# Fitting a minibinder to the lytic transglycosylase PilT

How can a small protein cover exposed aromatic side chains without stranding the polar groups among them? That is the problem at this largely helical site on PilT, a lytic transglycosylase from Gammaproteobacteria. Shielding rings from water is favorable, but burying an amide or a charge is costly unless it finds a partner.

Target sequence: MNKLSVLMLWFPFPVFAFCFDEAGNHYNVSSDLLRAIATVESNLNPNAINENKNNVGEVVSSDYGLMQINSIWFDKLSDFNVNDQNVYDPCFNVSLGAWVLSANFASHGYNWNSVGAYNAGFSKRTETARKIYIQKVQSVYYSQNVK

Starting binder, 93 residues: MKVKADAVLKNGLIYALLDIESDKGNRYKAMAIPPVKKESVVQALLADKNDPSSMPKFVPMRVEPDDDGYATVRMVLPDGEEVEATVKYRVED

Predicted starting complex, target first:
Amino acid sequence: MNKLSVLMLWFPFPVFAFCFDEAGNHYNVSSDLLRAIATVESNLNPNAINENKNNVGEVVSSDYGLMQINSIWFDKLSDFNVNDQNVYDPCFNVSLGAWVLSANFASHGYNWNSVGAYNAGFSKRTETARKIYIQKVQSVYYSQNVK
Amino acid sequence: MKVKADAVLKNGLIYALLDIESDKGNRYKAMAIPPVKKESVVQALLADKNDPSSMPKFVPMRVEPDDDGYATVRMVLPDGEEVEATVKYRVED
């Protein structure tokens, strides 16, 4: 098999390595929805990382892996062996994302607004960003049955 | 088995935290992660405190609140031992 390049990860799926089905079953969330979120968040790149910066350009947090798990969770989960190395594990990353999404559903209902809040939160100030995110996830979600 | 438990009711869901020392001397920390629907079985994030380099696992945990403000928490550890704890939960908004 060809070596992987920095530009992109070419794969025919080891689809099962990402655990969308397992996480979906555990949290009663559609695996197709989790996959759509991962596509929007990272283009299904388990090694993705993005920095969040303040007004003076300082990094205040980072988003990690398939589901773009925010580094604030490292503080919250420090007693549970969660760190900036193991968060990249595809199955673990997807499971954490499914947990965050399920918490949104529990607090605000099983609806697209709660999906949008995965990225943008629930505040009035983020409504436009939330709607844009919903449209992106819906586009991927409804297209996944093409072949 | 030594089990120390803390529990919080938030948005109608019980969040539970357990510190566990098994009879075999294994030490675990577990945190209940509630599902979308209110069910008695949730996933817990379980960390092996004897091996901090190990990745935590999601394991099933049963959480059963009662009318008196207590929750009974049950799970099976990786070594096969059963855990049960009853804890008074506090309420957060």

All structures and outcomes here come from computation, not experiment. Each step makes substitutions in the binder and compares the variant with the parent, the best design so far.

## Step 1: Lys29His

Binder Lys29, on strand 3, lies against target Asp79 and Phe80 and forms a salt bridge with Asp79. Should Lys29His be considered a gain-of-binding variant?

Result: No, it is predicted to lose binding. Histidine keeps both neighbors and hydrogen-bonds to the Asp79 backbone, but the salt bridge goes, as does binder Lys49's bond to that backbone. A mostly neutral ring probably suits the carboxylate less well.

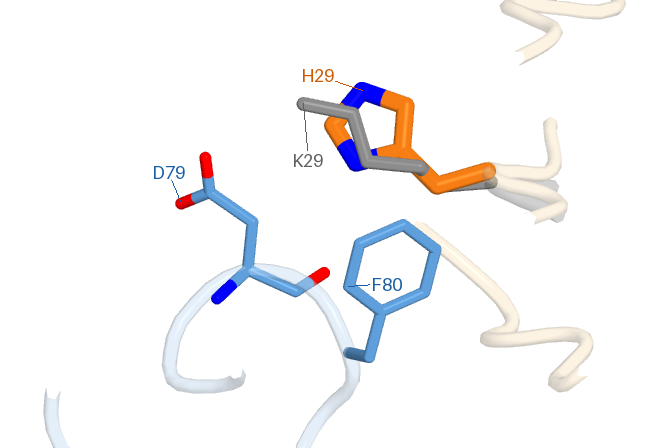
Lys29His beside target Asp79 and Phe80, with the old side chain gray, the new one orange and target residues blue. Here and below, any dashes link polar atoms that lie close in one sampled model; the text goes by what most predictions agree on, which may be fewer bonds.

## Step 2: Leu17Phe

Binder Leu17, on strand 2, rests on target Phe80. Is binding gained or reduced with Leu17Phe?

Result: Neither; predicted binding is about unchanged, and the parent stays. The new ring only grazes Phe80, so its extra surface apparently goes unused.

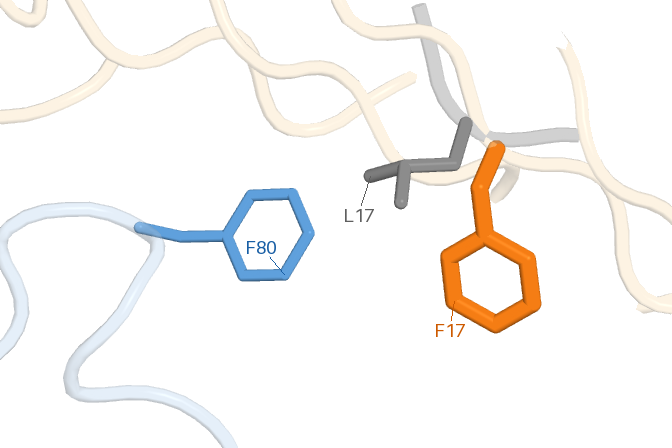
Leu17Phe with target Phe80.

## Step 3: Pro35Tyr, Ala47Glu, Pro52Arg

Binder Ala47, on strand 4, meets target Phe80, while loop residues Pro35 and Pro52 skim target Ala106 and Asn81, respectively. Gain, loss, or wash?

Result: A large predicted loss, with no reliable bound structure. Crowding Phe80 with a carboxylate or loosening the loops could be responsible, but we cannot separate the causes.

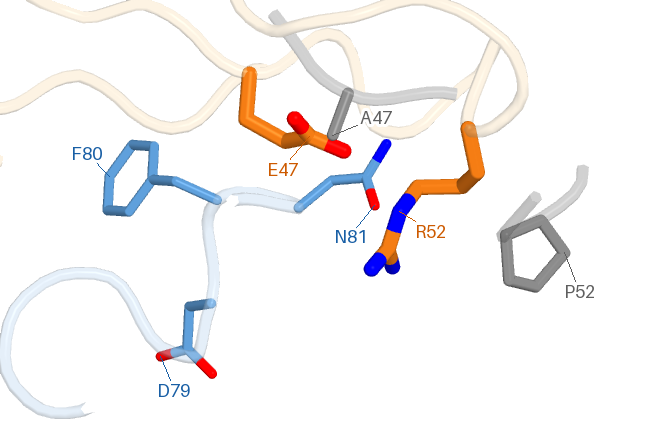
Ala47Glu and Pro52Arg near target Asp79, Phe80 and Asn81.

## Step 4: Leu17Glu

Again we take binder Leu17, against target Phe80. Should Leu17Glu count as a gain-of-binding variant?

Result: Yes, it gains predicted binding and becomes the parent. Glutamate still lies on Phe80, presumably through its methylenes. Binder Leu45 and Phe58 now reach target Trp99, and binder Ala47 reaches target Asn81, suggesting that the whole sheet settles better.

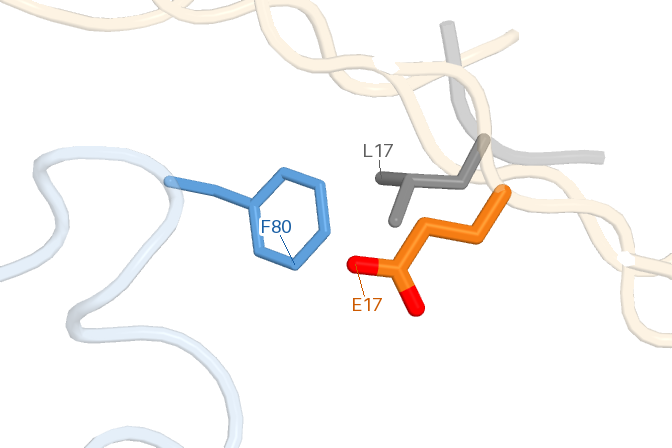
Leu17Glu with target Phe80.

## Step 5: Gln43Glu

Binder Gln43, on strand 4, contacts target His26 and Tyr27. Is binding gained or reduced with Gln43Glu?

Result: Reduced, by prediction. Glutamate leaves Tyr27 and hardly meets His26, while binder Leu45 and Phe58 lose target Trp99. In this pose, the charge seems to lack a partner.

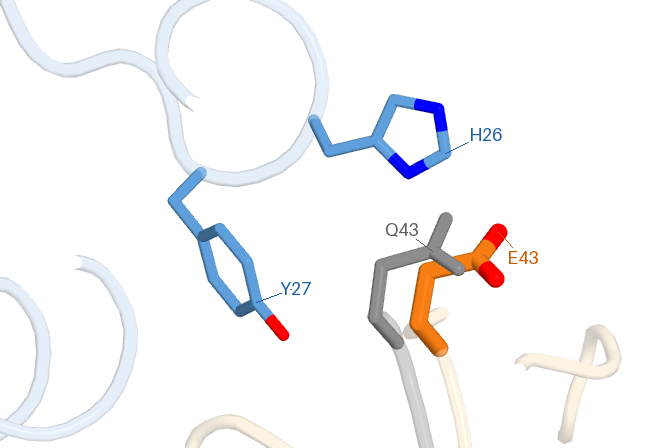
Gln43Glu beside target His26 and Tyr27.

## Step 6: Ala30Ile, Leu45Val, Asp51Ser

Binder Leu45, on strand 4, touches target Leu77, Phe80, Phe92 and Trp99. Binder Ala30 brushes Phe80, and Asp51 makes a backbone hydrogen bond with target Asn81. Do we expect gain, loss, or a wash?

Result: A large predicted loss, without a trustworthy pose. Shortening the central leucine may leave a gap, though the other substitutions could contribute.

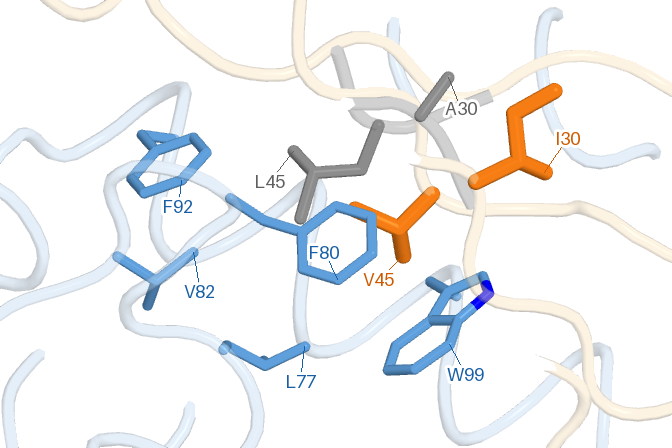
Leu45Val and Ala30Ile with target Leu77, Phe80, Val82, Phe92 and Trp99.

## Step 7: Met55Tyr

Binder Met55 extends from a loop onto target Asn86, Asp89 and Phe92. Should Met55Tyr be considered a gain-of-binding variant?

Result: No, predicted binding falls sharply. Tyrosine keeps Asn86 and Asp89, but both it and binder Leu45 lose Phe92. The rigid ring may fit this parent's pose less well than flexible methionine.

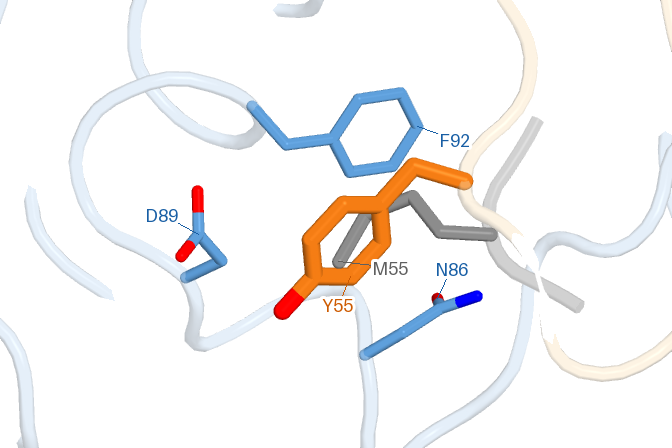
Met55Tyr with target Asn86, Asp89 and Phe92.

## Step 8: Leu13Ser, Gln43Leu, Asp51Lys

Binder Leu13, on strand 2, covers target Ala106 and Ser107. Binder Gln43 meets target His26 and Tyr27, and Asp51 has its backbone bond with target Asn81. Is binding gained or reduced?

Result: Reduced, in the model. Leu43 keeps both neighbors, but Ser13 loses steady contact, Lys51 only skims Asn81, and binder Glu17 leaves target Phe80. The cost may be spread across these sites.

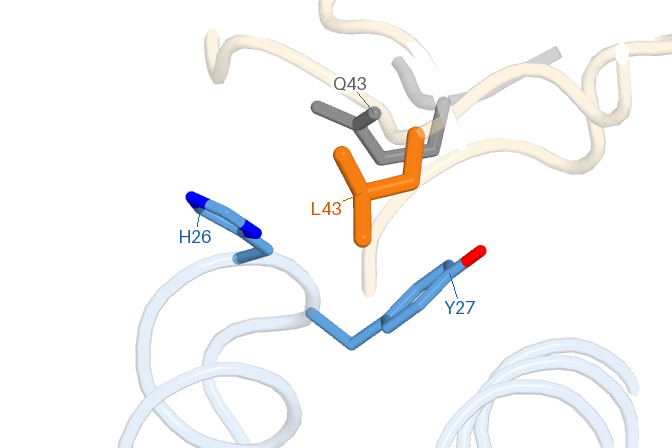
Gln43Leu beside target His26 and Tyr27.

## Step 9: Leu13Gln, Met31Leu, Gln43Glu

Binder Leu13 lies on target Ala106 and Ser107, Met31 on target Phe80 and Trp99, and Gln43 on target His26 and Tyr27. Gain, loss, or wash?

Result: A predicted gain, and all three carry forward. Gln13 hydrogen-bonds to target Asn104 and Ser107, and Leu31 keeps both rings. Glu43 holds Tyr27, hydrogen-bonds to His26 and makes a backbone bond with Trp99. Glutamate alone fared worse in step 5, so the combination plausibly shifts the pose and gives it partners.

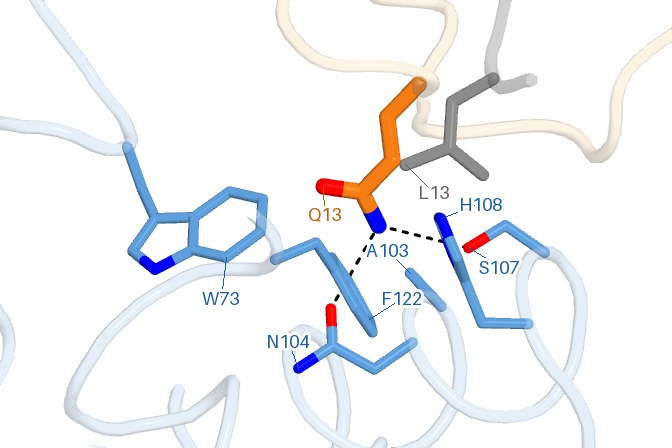
Leu13Gln near target Trp73, Ala103, Asn104, Ser107, His108 and Phe122, with the old binder laid onto the new pose.

## Step 10: Asp51Gln, Lys57Leu, Phe58Lys

Binder Phe58, on strand 5, nestles among target Tyr27, Ser95, Leu96 and Trp99. Binder Lys57 has no steady contact, and Asp51 has its backbone bond with target Asn81. Should we call this a gain-of-binding variant?

Result: No, it loses heavily in predicted binding. Gln51 keeps the bond and Leu57 stays clear. Lys58 touches Tyr27 and hydrogen-bonds to Ser95 but leaves Leu96 and Trp99. A charge in this largely nonpolar hollow is one possible cost.

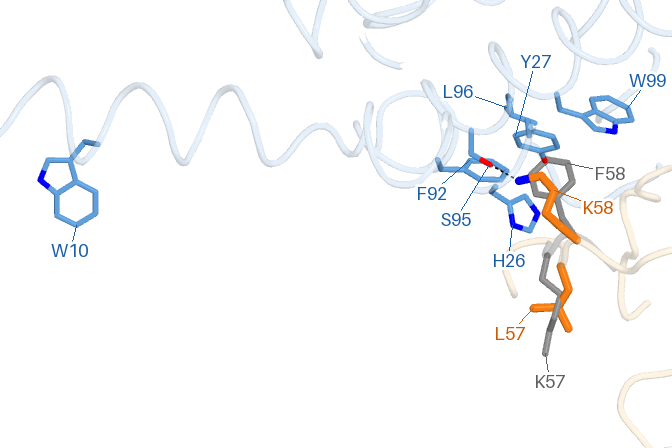
Phe58Lys and Lys57Leu near target Tyr27, Phe92, Ser95, Leu96 and Trp99.

## Step 11: Pro34Ala, Met55Tyr, Glu84Lys

Binder Met55 touches target Asn86, Asp89 and Phe92; binder Pro34 and Glu84 make no lasting contact. Is binding gained or reduced?

Result: Gained, by prediction, giving a new parent. Tyr55 now keeps all three neighbors and hydrogen-bonds to Asp89. Ala34 and Lys84 stay off the target, while binder Asn11 reaches target Phe122. Compared with step 7, the altered background seems to accommodate tyrosine, although no single substitution can take the credit.

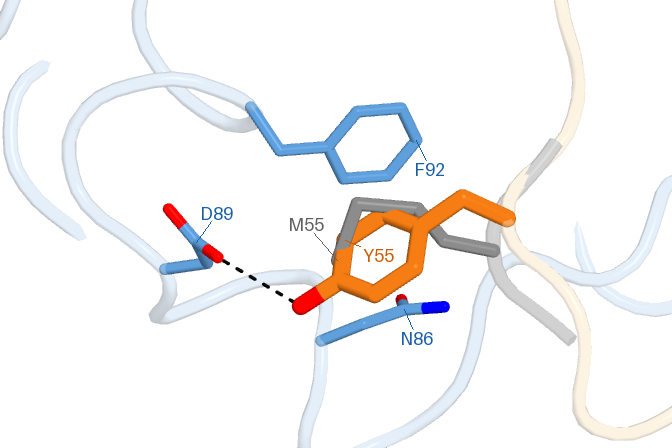
Met55Tyr with target Asn86, Asp89 and Phe92.

## Step 12: Ala32Trp, Glu43Ser, Phe58Leu

Binder Ala32 grazes target Trp99. Binder Glu43 engages target His26, Tyr27 and Trp99, and Phe58 contacts target Tyr27, Ser95, Leu96 and Trp99. Gain, loss, or wash?

Result: A large predicted loss. Trp32 finds no steady partner, Ser43 keeps only the backbone bond with Trp99, and Leu58 holds only Tyr27 and Trp99. Binder Asn11 and Gln13 also lose hydrogen bonds, suggesting a widespread disturbance.

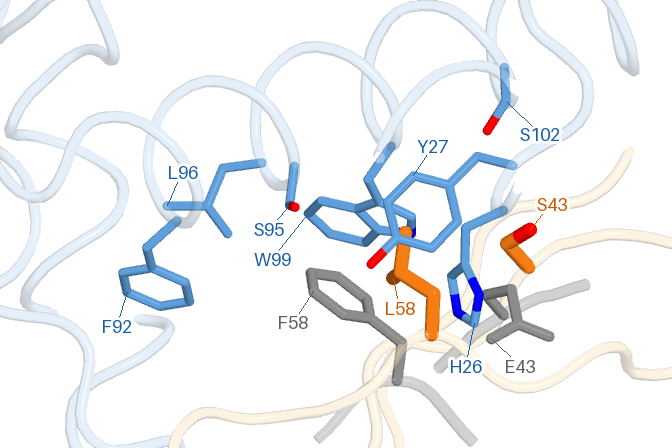
Phe58Leu and Glu43Ser near target His26, Tyr27, Ser95, Leu96 and Trp99.

## Step 13: Gln13Thr, Ala47Leu, Ser54Tyr

Binder Gln13 hydrogen-bonds to target Asn104 and Ser107 and touches Phe122. Binder Ala47 meets target Phe80 and Asn81, and Ser54 makes a backbone bond with Asn81. Should this be considered a gain-of-binding variant?

Result: No, modelled binding drops steeply. Thr13 loses steady contact, perhaps being too short. Leu47 keeps only Phe80, Tyr54 merely brushes Asn81, and binder Asn11 releases target His108 and Phe122. Two polar anchors appear to weaken together.

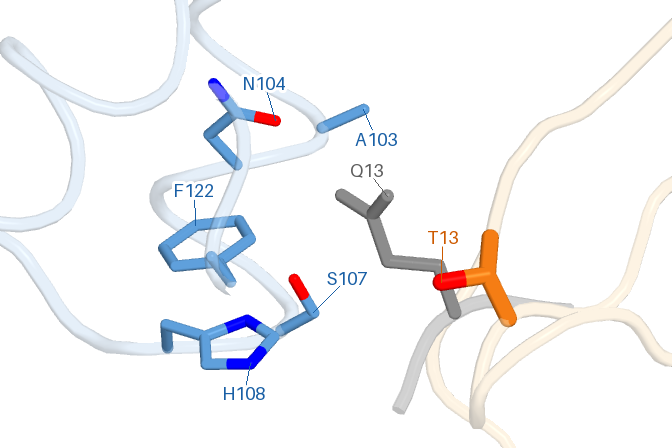
Gln13Thr near target Ala103, Asn104, Ser107, His108 and Phe122.

## Step 14: Gln13Leu, Leu31Met, Glu43Gln

Binder Gln13 bonds to target Asn104 and Ser107, Leu31 covers target Phe80 and Trp99, and Glu43 bonds to target His26. Is binding gained or reduced?

Result: Greatly reduced, by prediction. Leu13 touches target Ala103, Ala106 and Ser107, but its side chain cannot hydrogen-bond, and binder Asn11 again loses its partners. Met31 adds target Lys76, while Gln43 loses His26. Losing the amide at 13 is a plausible cause, though not an isolated one.

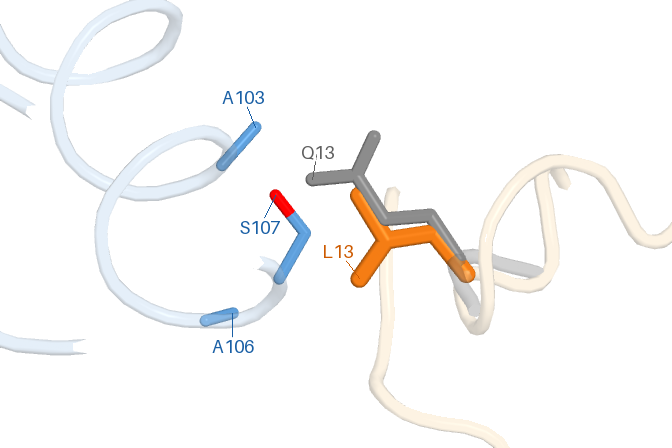
Gln13Leu near target Ala103, Ala106 and Ser107, with the old binder laid onto the new pose.

## Step 15: Tyr15Phe, Glu43Gln, Met75Leu

Binder Tyr15, on strand 2, rests on target Trp73. Binder Glu43 engages target His26, Tyr27 and Trp99, while Met75 has no steady contact. Gain, loss, or wash?

Result: A predicted wash, so the parent stays. Phe15 and Gln43 preserve those contacts, and Leu75 remains clear. Neither the hydroxyl at 15 nor the charge at 43 seems essential.

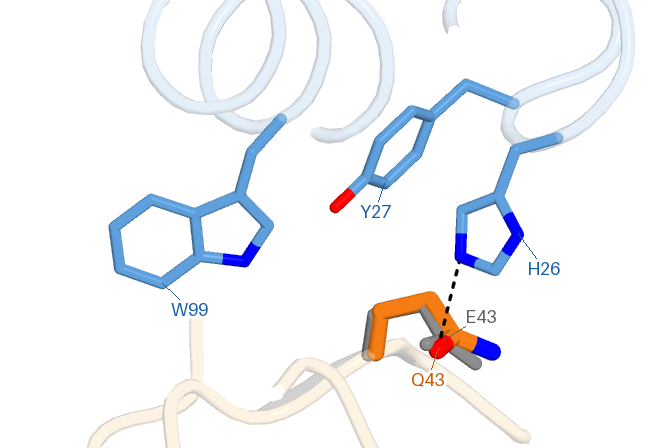
Glu43Gln with target His26, Tyr27 and Trp99.

## Step 16: Tyr15Asn

Binder Tyr15 sets its ring against target Trp73. Should Tyr15Asn count as a gain-of-binding variant?

Result: No, it is predicted to be about neutral. Asparagine makes no lasting contact, so this ring pairing probably contributes little.

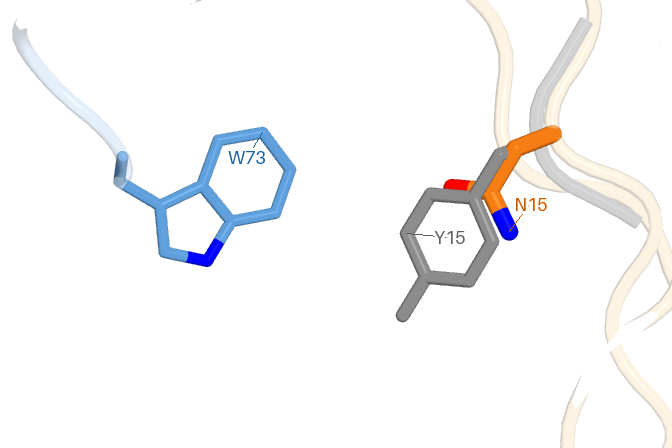
Tyr15Asn beside target Trp73.

## Step 17: Leu31Met

Binder Leu31, on strand 3, spans target Phe80 and Trp99. Is binding gained or reduced with Leu31Met?

Result: Neither; computed binding is about unchanged. Methionine adds target Trp73 and Lys76, while binder Ile33 loses Trp99. Either nonpolar chain apparently serves, which strengthens our suspicion of Gln13Leu in step 14.

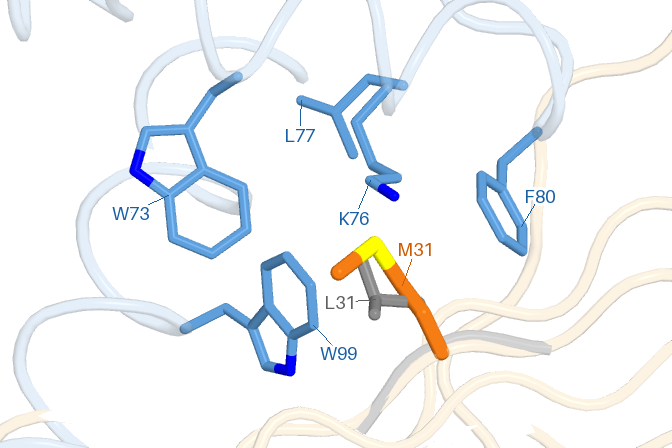
Leu31Met among target Trp73, Lys76, Leu77, Phe80 and Trp99.

## Step 18: Ala30Leu, Leu45Phe, Pro56Lys

Binder Ala30 skims target Phe80, Leu45 contacts target Phe80, Leu96 and Trp99, and loop residue Pro56 lies on target Asn81 and Phe92. Gain, loss, or wash?

Result: A large predicted loss, with no dependable complex to inspect. Central crowding or the loss of proline's rigidity might explain it.

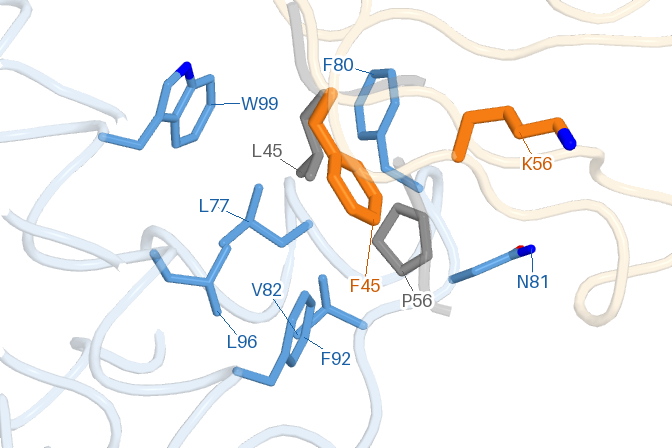
Leu45Phe and Pro56Lys near target Phe80, Asn81, Phe92, Leu96 and Trp99, with the variant laid onto the earlier design's pose.

## Step 19: Phe58Asn

Binder Phe58 touches target Tyr27, Ser95, Leu96 and Trp99. Should Phe58Asn be considered a gain-of-binding variant?

Result: No, predicted binding is about neutral. Asparagine trades all that packing for a hydrogen bond to Tyr27, and binder Leu45 leaves target Phe80. The contacts do not readily explain this tolerance, but losing the ring alone seems insufficient to explain steps 10 and 12.

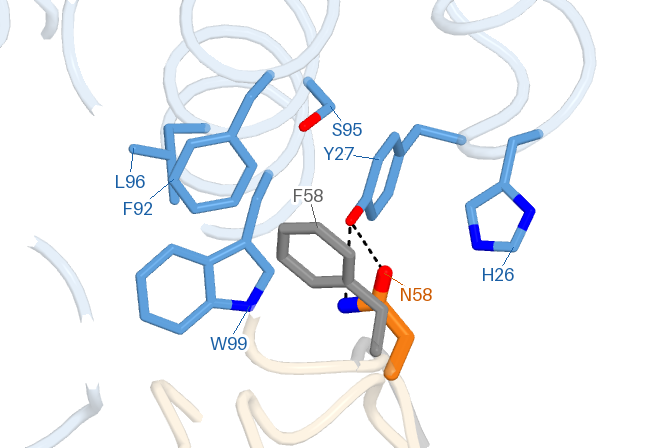
Phe58Asn near target His26, Tyr27, Ser95, Leu96 and Trp99.

## What does this target want?

The best design comes from step 11 and carries Leu13Gln, Leu17Glu, Met31Leu, Pro34Ala, Gln43Glu, Met55Tyr and Glu84Lys. It is predicted to bind far better than the start, with a confidently modelled interface.

Final binder: MKVKADAVLKNGQIYAELDIESDKGNRYKALAIAPVKKESVVEALLADKNDPSSYPKFVPMRVEPDDDGYATVRMVLPDGEEVKATVKYRVED

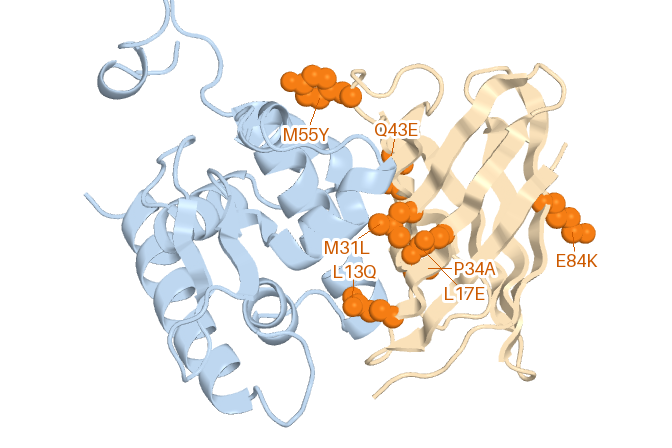
The whole final complex, target pale blue and binder pale orange, with side chains changed from the start as orange spheres.

The predictions favor a nonpolar center over target Phe80 and Trp99: leucine or methionine at binder position 31, with Ile33, Leu45 and the small Ala47 retained.

Around it, they favor matched polar partners. Binder Lys29 pairs with target Asp79, and binder Glu17 forms a salt bridge with target Lys76 in the final model. Binder Gln13 bonds to target Asn104 and Ser107, glutamate or glutamine at 43 meets target His26, and the binder's 48–54 stretch holds target Asn81, largely through backbone bonds. Binder Tyr55 suits target Asp89 and Phe92, but only in the later background. Binder positions 15 and 58 each tolerate asparagine in place of a ring.

The predictions argue against giving up the Lys29 salt bridge. Less certainly, since these changes come only in groups, they argue against replacing Gln13, resizing Leu45, enlarging Ala30 or Ala47, or putting lysine at 58.